# Mutating a minibinder against a putative methyltransferase

The starting design is a 65-residue minibinder for a putative S-adenosylmethionine-dependent methyltransferase from Lactobacillales. All structures and binding outcomes here are computational estimates, and none has been measured.

Target sequence: MANLDLQFADKRKYDHVLDIGVGNGATTKYISTHFFCNSIIGIDISEKAIEQAKTKNLENNIRFEKRDIKETQYPSESFELICAFQNHFHWEDLHQSFLEIKRIMSKDGILL

Starting design: REPFVLKRTRKDGKDFYDVFVGENVFTYSAPDDDEEETNRVIDGAIATMLLAQGMSPAEVRARFQ

A model of the two together, with the target as the first chain:
């Protein structure tokens, strides 16, 4: 069944996790409590969104950074889990965004 | 609507990408330096994401004309 690998995503431990499009930080907090994550970075292009997320989330393993998913500048193969729950990409941005996601995704990495 | 998952697996020096939508899986292979095949993987992942969000197959095909 095609969903067998999907069933194991929430049982795997992840060292470095990226949450794309954090808004007020609620999805980043959700990820930190529903997956086994050593560290998680939430990114958003909106500085205001990042400021709000920081005030709502004071946990040691969660950081928020202003970054553009089209060009994050993270090293290649940095993240074992990438979440993009709040996507509102323009069509022309989707290709660049997914190319960058592919670059920063680690070996055996997962995008949700 | 449907869950969307993309999973990268490296086996024997090759990258494989499994794109999951509900019960379906679509598997792609992209050599590290093959730009055309990489673009096909990216387009496949985007198409699968759009289907998972409820876009009809005909609408998805039209965007990739």
């Amino acid at each position: 069944m095609a969903n067998l690998d999907l069933q194991f995503a929430d049982k795997r431990k992840y060292d470095h996790v990226l949450d794309i499009g954090v808004g007020n930080g609620a999805t980043t907090k959700y990820i930190s409590t529903h997956f086994f994550c050593n560290s998680i970075i939430g990114i958003d292009i909106s500085e205001k969104a990042i400021e709000q997320a920081k005030t709502k989330n004071l946990e040691n393993n969660i950081r928020f950074e202003k970054r553009d998913i089209k060009e994050t500048q993270y090293p290649s193969e940095s993240f074992e889990l990438i979440c993009a729950f709040q996507n509102h990409f323009h069509w022309e941005d989707l290709h660049q965004s997914f190319l960058e996601i592919k670059r920063i995704m680690s070996k055996d990495g997962i995008l949700l | 609507r449907e869950p969307f998952v993309l999973k990268r697996t490296r086996k024997d020096g090759k990258d494989f990408y499994d794109v999951f939508v509900g019960e379906n899986v679509f598997t792609y292979s992209a050599p590290d330096d093959d730009e055309e095949e990489t673009n096909r993987v990216i387009d496949g992942a985007i198409a699968t994401m759009l289907l998972a969000q409820g876009m009809s197959p005909a609408e998805v095909r039209a965007r990739f004309q």

The binder's first strand lies along the target's C-terminal strand, with Leu6 and Arg8 making backbone hydrogen bonds to target Leu111 and Gly109. Its first helix rests Ile42, Ala45, Ile46, Met49 and Leu50 on the target helix bearing Trp91, Leu94, His95 and Phe98. Its second helix also reaches target Trp91. Each round starts from the working design, the best one so far.

## Round 1: threonine 9 to serine

Thr9, on the first strand, only grazes target Asp108. The predicted effect is neutral, so threonine stays. Ser9 makes a backbone hydrogen bond to target Lys107, while binder Phe4 loses target Leu111. Threonine's extra methyl group appears to matter little.

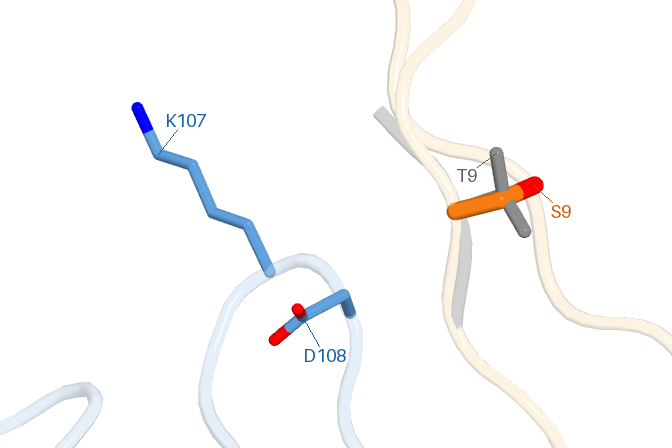
Threonine 9 to serine near target Lys107 and Asp108, with the old side chain gray, the new one orange and target residues blue. Throughout, dashed lines are the polar contacts of just the one model drawn; only those that persist from model to model count as bonds in the text.

## Round 2: isoleucine 46 to threonine

Ile46, on the first helix, packs against target Trp91, Leu94, His95 and Phe98. The mutation is expected to hurt badly and is dropped. No reliable pose emerges. A smaller, polar side chain probably fits this largely hydrophobic patch poorly.

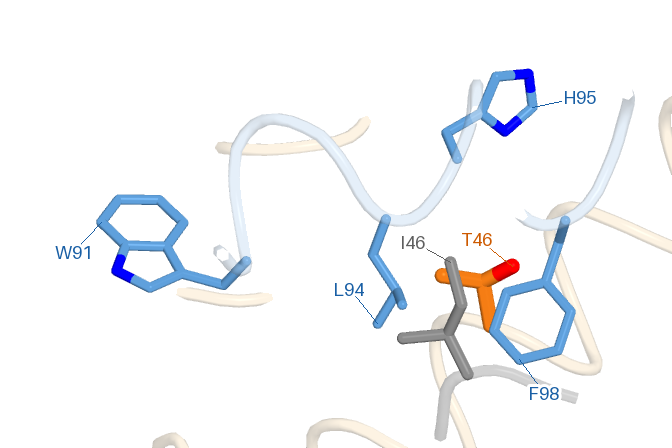
Isoleucine 46 to threonine, with target Trp91, Leu94, His95 and Phe98.

## Round 3: arginine 8 to glutamate

Arg8 forms a salt bridge with target Glu77, hydrogen-bonds to the backbone of target Met105 and touches target Lys107. The predicted effect is strongly negative, and the complex cannot be modelled confidently. Arginine stays. Glutamate cannot donate its side-chain hydrogen bonds and would likely repel target Glu77.

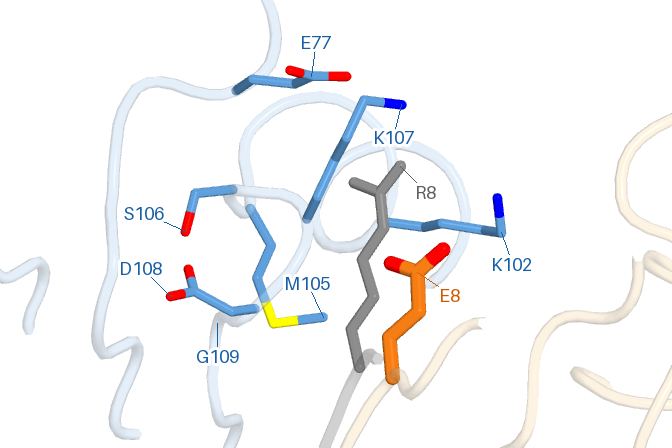
Arginine 8 to glutamate, with target residues including Glu77, Met105 and Lys107.

## Round 4: aspartate 18 to tyrosine

Asp18, on the second strand, has no consistent contact with the target. Tyrosine is expected to hurt severely and is discarded. The binder's placement becomes uncertain, which the contacts do not explain.

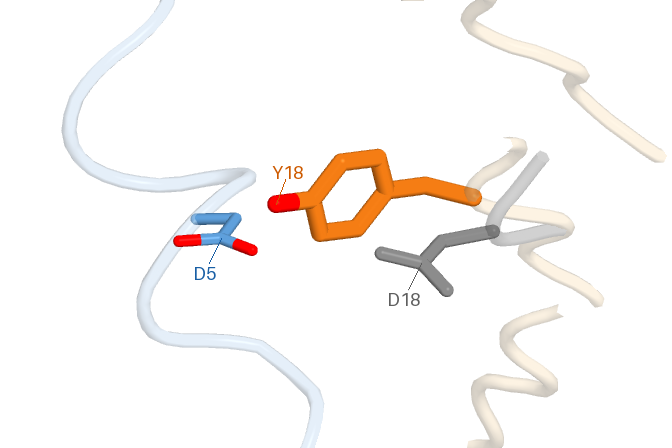
Aspartate 18 to tyrosine, overlaid on the earlier pose, with target Asp5.

## Round 5: isoleucine 46 to leucine

This mutation alters the branching of the side chain that meets target Trp91, Leu94, His95 and Phe98. Its predicted effect is large and negative, leaving no dependable pose, so Ile46 remains. With threonine also disfavored, the site seems to need isoleucine's shape as well as its hydrophobicity.

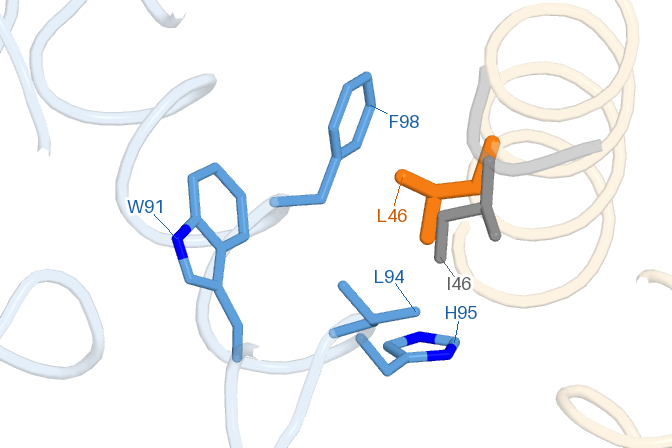
Isoleucine 46 to leucine beside target Trp91, Leu94, His95 and Phe98.

## Round 6: lysine 7 to methionine

Lys7, on the first strand, leans on target Ile110. Methionine is expected to hurt considerably and is not kept. No convincing pose is found. Methionine should suit a nonpolar neighbor, so that single contact does not account for the result.

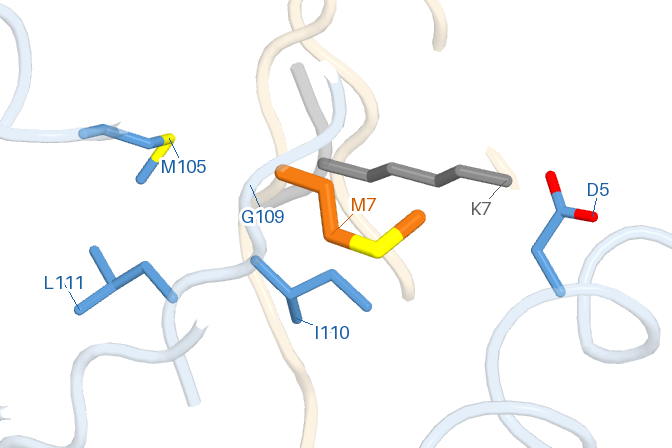
Lysine 7 to methionine, overlaid on the earlier pose, with target residues including Asp5 and Ile110.

## Round 7: lysine 7 to arginine, leucine 50 to arginine

Lys7 touches target Ile110, and Leu50, on the first helix, touches target Trp91. Together the mutations have a strongly negative predicted effect, and both are dropped. The pose is unresolved. A charge at position 50 could disrupt hydrophobic packing, but either mutation may be responsible.

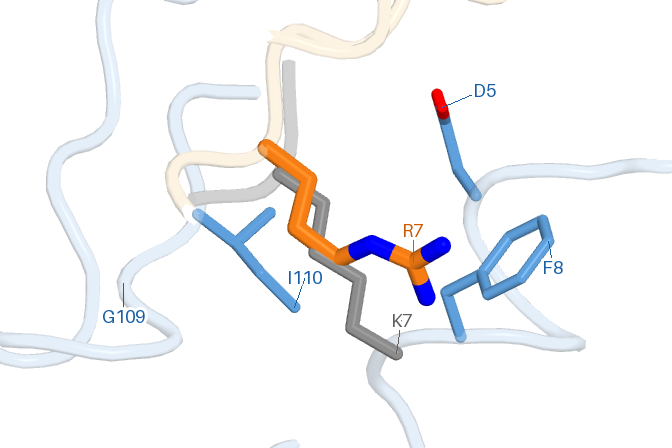
Lysine 7 to arginine, with target Asp5, Phe8, Gly109 and Ile110.

## Round 8: lysine 7 to leucine, arginine 8 to lysine

Lys7 contacts target Ile110, while Arg8 reaches target Glu77, Met105 and Lys107. The pair is expected to hurt greatly and is set aside, with no trustworthy pose. Lysine preserves arginine's charge with fewer hydrogen-bond donors, which may matter, though the mutation at position 7 could suffice.

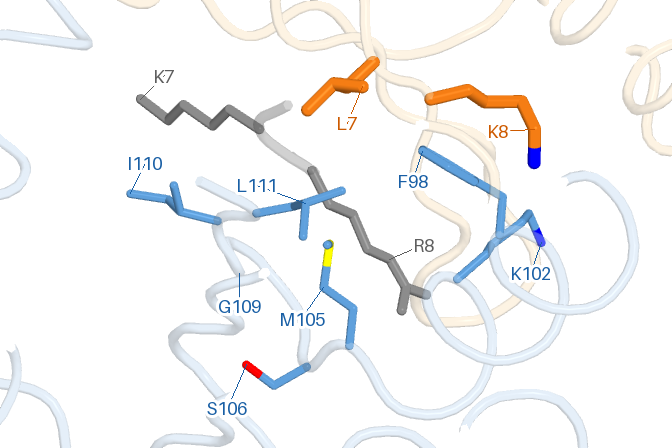
Lysine 7 to leucine and arginine 8 to lysine, overlaid on the earlier pose, with target residues including Met105 and Ile110.

## Round 9: glutamate 2 to leucine, alanine 45 to isoleucine

Glu2, in the N-terminal loop, makes no lasting target contact, and Ala45 touches target Phe98. The predicted effect is positive, and both mutations enter the working design.

Leu2 nestles against target Ala84, Phe89, Leu111 and Leu112, while Ile45 keeps the contact with target Phe98. Binder Arg1 gains a backbone hydrogen bond to target Phe85, and binder Phe4 and Val5 reach target Phe98 and Leu4, respectively. Covering more nonpolar surface may explain the gain, but neither mutation can be credited alone.

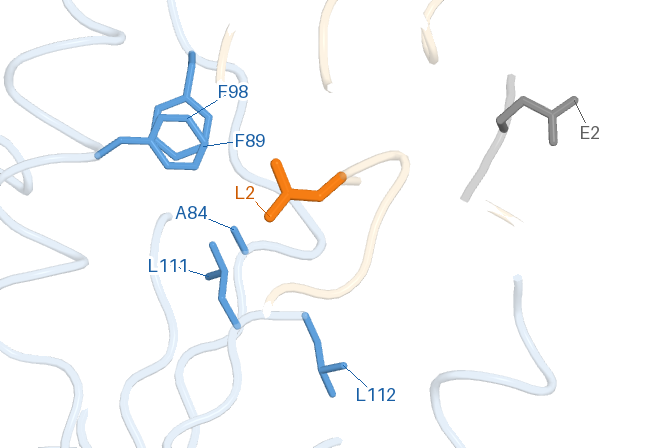
Glutamate 2 to leucine, with the old binder overlaid on the new pose, among target Ala84, Phe89, Phe98, Leu111 and Leu112.

## Round 10: asparagine 39 to tyrosine

Asn39, on the first helix, touches and hydrogen-bonds to target His95. Tyrosine is expected to hurt, so asparagine stays. Tyr39 still touches target His95 but hydrogen-bonds to target Gln96 instead, and binder Ile42 loses target Lys102. The compact amide probably suits the histidine better.

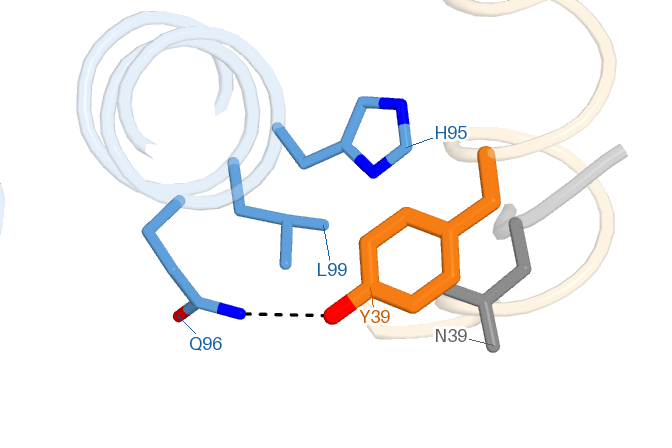
Asparagine 39 to tyrosine, with the old binder overlaid on the new pose, near target His95, Gln96 and Leu99.

## Round 11: arginine 63 to tyrosine

Arg63, on the second helix, lies against target Trp91. The predicted effect is sharply negative, and the mutation is dropped. Tyr63 touches target Phe89, Trp91 and Leu94, yet binder Arg8 loses its packing on target Met105, and binder Tyr17 loses target Lys102. The rigid ring may gain local contacts by shifting the rest of the binder.

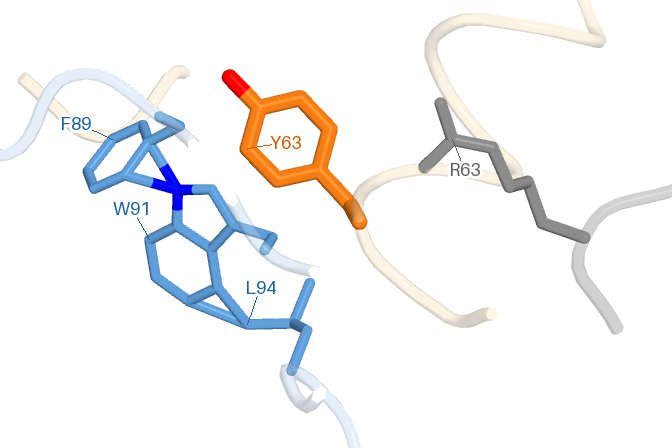
Arginine 63 to tyrosine, with the old binder overlaid on the new pose, beside target Phe89, Trp91 and Leu94.

## Round 12: leucine 2 to lysine

Leu2 sits among target Ala84, Phe89, Leu111 and Leu112. Lysine is expected to hurt substantially, and leucine is retained. No clear binding mode remains. A positive charge may be particularly unwelcome beside this nonpolar patch.

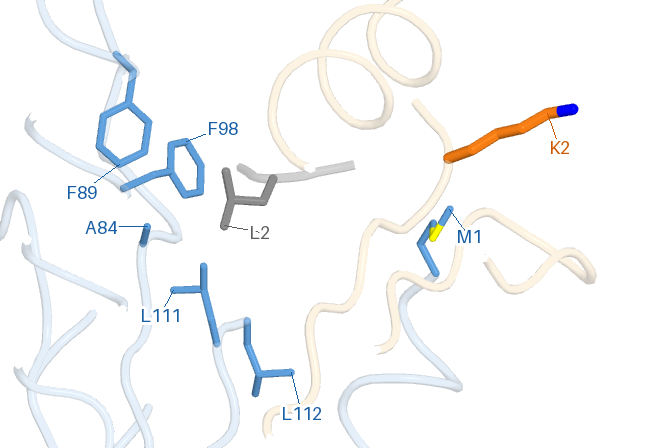
Leucine 2 to lysine, overlaid on the earlier pose, with target residues including Ala84, Phe89, Leu111 and Leu112.

## Round 13: tyrosine 17 to proline

Tyr17, on the second strand, rests against target Lys102. The predicted effect is heavily negative, so proline is discarded. Pro17 makes no consistent target contact. Losing the aromatic ring probably costs packing, and proline, lacking a backbone NH, may also distort the strand.

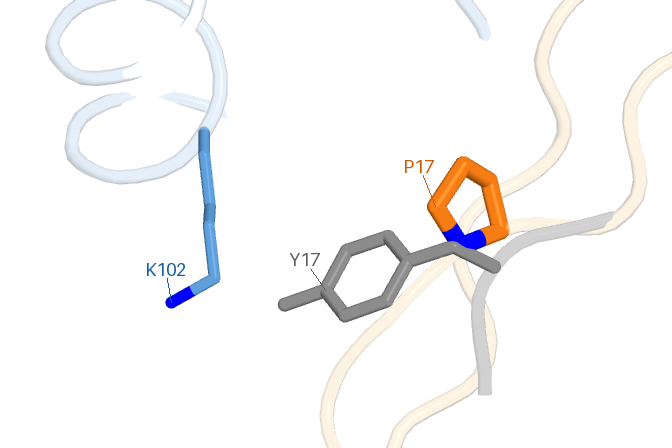
Tyrosine 17 to proline, with target Lys102.

## Round 14: arginine 10 to glutamate

Arg10, on the first strand, touches target Lys107, placing two positive charges close together. Reversing its charge is expected to hurt, and arginine stays. Glu10 forms a salt bridge with target Lys107, but binder Asp15 loses its own bridge to that lysine. The new pair may merely displace an existing one.

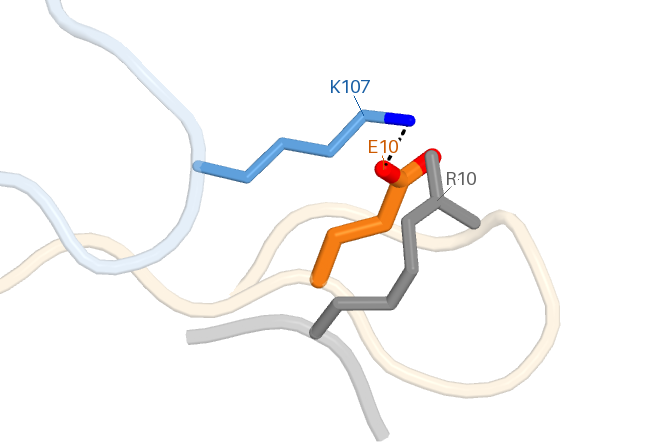
Arginine 10 to glutamate, with target Lys107.

## Round 15: phenylalanine 4 to lysine, leucine 6 to isoleucine

Phe4 contacts target Phe98, while Leu6 touches target Met105 and Leu111 and pairs with the latter's backbone. The predicted effect is very negative, and neither mutation is kept. The model settles on no firm pose. Lost aromatic packing or altered branching in the paired strand could be responsible.

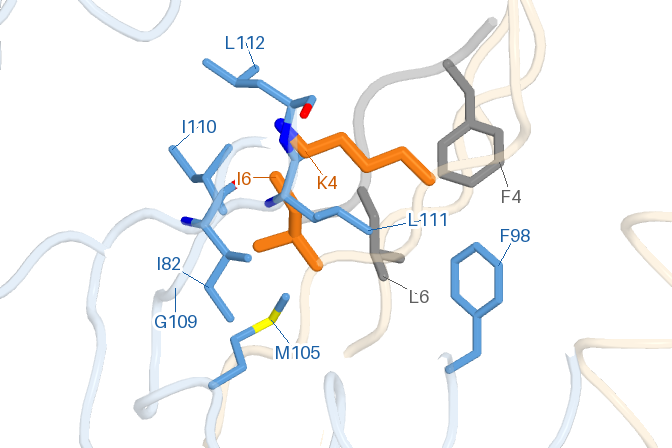
Phenylalanine 4 to lysine and leucine 6 to isoleucine, overlaid on the earlier pose, with target residues including Phe98, Met105 and Leu111.

## Round 16: arginine 63 to lysine

Arg63 borders target Trp91. Lysine is expected to make little difference, so the working design is unchanged. Lys63 has no stable target contact, and binder Asp15 gains a salt bridge to target Lys102. The tryptophan contact seems dispensable here, and a flexible, charged side chain appears easier to accommodate than tyrosine.

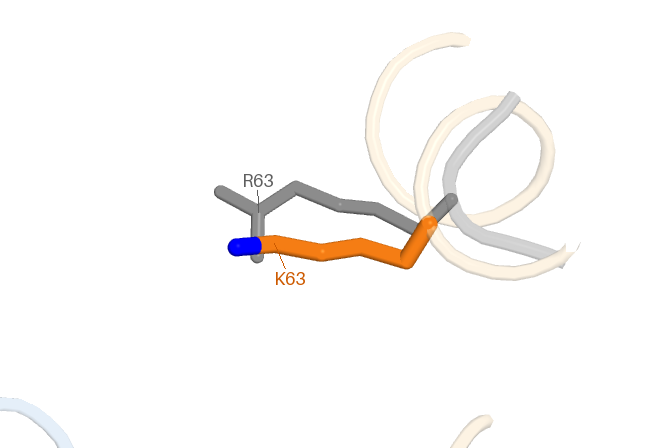
Arginine 63 to lysine, with the old binder overlaid on the new pose and no target residue near enough to draw.

## Round 17: arginine 1 to tyrosine, phenylalanine 4 to tyrosine

Arg1 forms a salt bridge with target Asp5 and a backbone hydrogen bond with target Phe85. Phe4 touches target Phe98. The combination is expected to hurt markedly and is dropped. Tyr1 holds no contact, Tyr4 only brushes target Leu112, and binder Leu2 loses target Ala84 and Leu111. The N-terminal loop appears to loosen, though the two mutations cannot be separated.

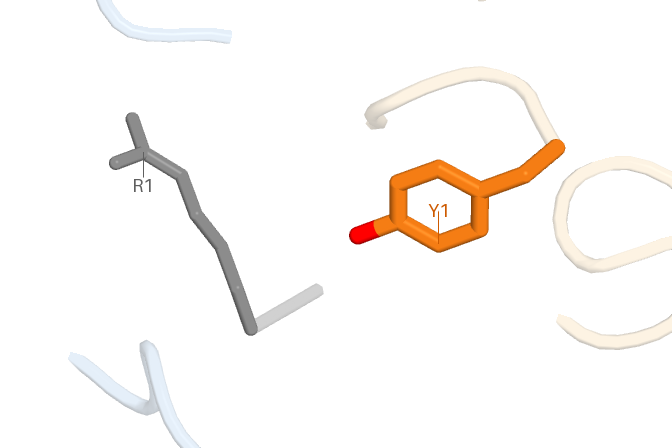
Arginine 1 to tyrosine, with the old binder overlaid on the new pose and no target residue within drawing range.

## Round 18: leucine 2 to glutamate, valine 25 to glutamate

Leu2 covers target Ala84, Phe89, Leu111 and Leu112, whereas Val25, on the third strand, has no regular target contact. The predicted effect is roughly neutral, and neither mutation is adopted. Neither glutamate engages the target, but binder Arg10 gains a salt bridge to target Glu77 and a backbone hydrogen bond to target Lys107. These may offset the lost packing, so Leu2 does not look essential.

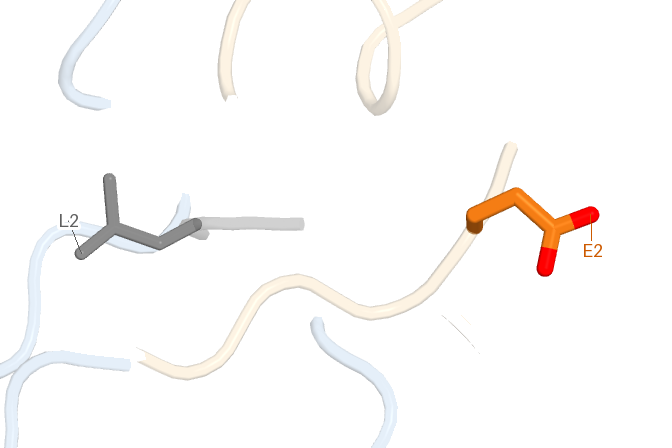
Leucine 2 to glutamate, with the old binder overlaid on the new pose and no target residue close enough to show.

## Round 19: tyrosine 17 to phenylalanine

This mutation removes the hydroxyl from the ring beside target Lys102. It is expected to help and joins the working design.

Phe17 keeps that contact, and binder Asp15 gains a salt bridge to the same lysine. Binder Arg10 takes over target Glu77 from Arg8 and gains a backbone hydrogen bond to target Lys107. Both arginines lose their close like-charge pairing with that lysine. The ring seems to be the useful part, and shedding its hydroxyl may let nearby charges pair more favorably.

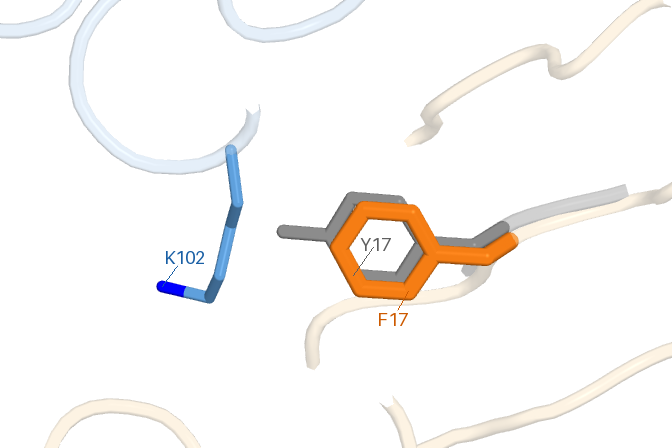
Tyrosine 17 to phenylalanine, with target Lys102.

## The final design

The best design carries glutamate 2 to leucine, tyrosine 17 to phenylalanine and alanine 45 to isoleucine. It is predicted to bind far better than the start, with a confidently modelled interface.

Final design: RLPFVLKRTRKDGKDFFDVFVGENVFTYSAPDDDEEETNRVIDGIIATMLLAQGMSPAEVRARFQ

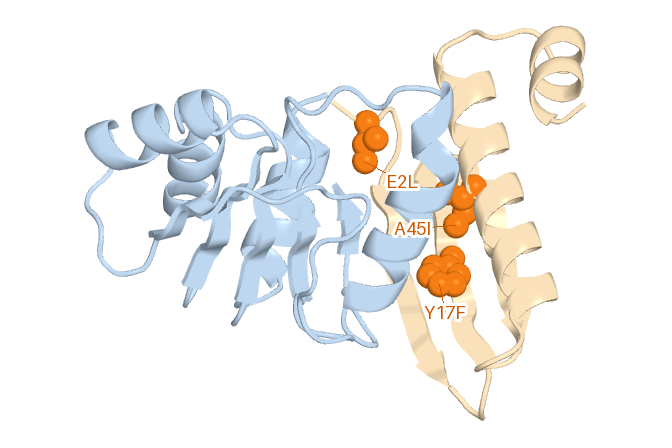
The final complex, with the target pale blue, the binder pale orange and side chains that differ from the start as orange spheres.

## What this target wants from a binder

The predictions favor a hydrophobic helix face against target Trp91, Leu94, His95 and Phe98. Binder position 46 prefers isoleucine to both leucine and threonine, with Ile42, Met49 and Leu50 packing around it. At the polar edge, binder Asn39 and Asp43 hydrogen-bond to target His95. Leu2 and Ile45 are favored as a pair, with their separate contributions unresolved.

They also favor a strand paired with the target's C-terminal backbone through binder Leu6, Arg8 and Arg10. Arginine is preferred to glutamate at both 8 and 10, and phenylalanine at 17 best suits target Lys102 among the residues tried. Binder Arg1, Phe4 and Lys7 are worth retaining, although the evidence for the first two comes only from paired mutations.

The predictions argue against lysine at binder position 2, proline at 17, and tyrosine at 18, 39 or 63. An extra contact or salt bridge can accompany a worse predicted outcome, so each needs weighing against what the rest of the interface loses.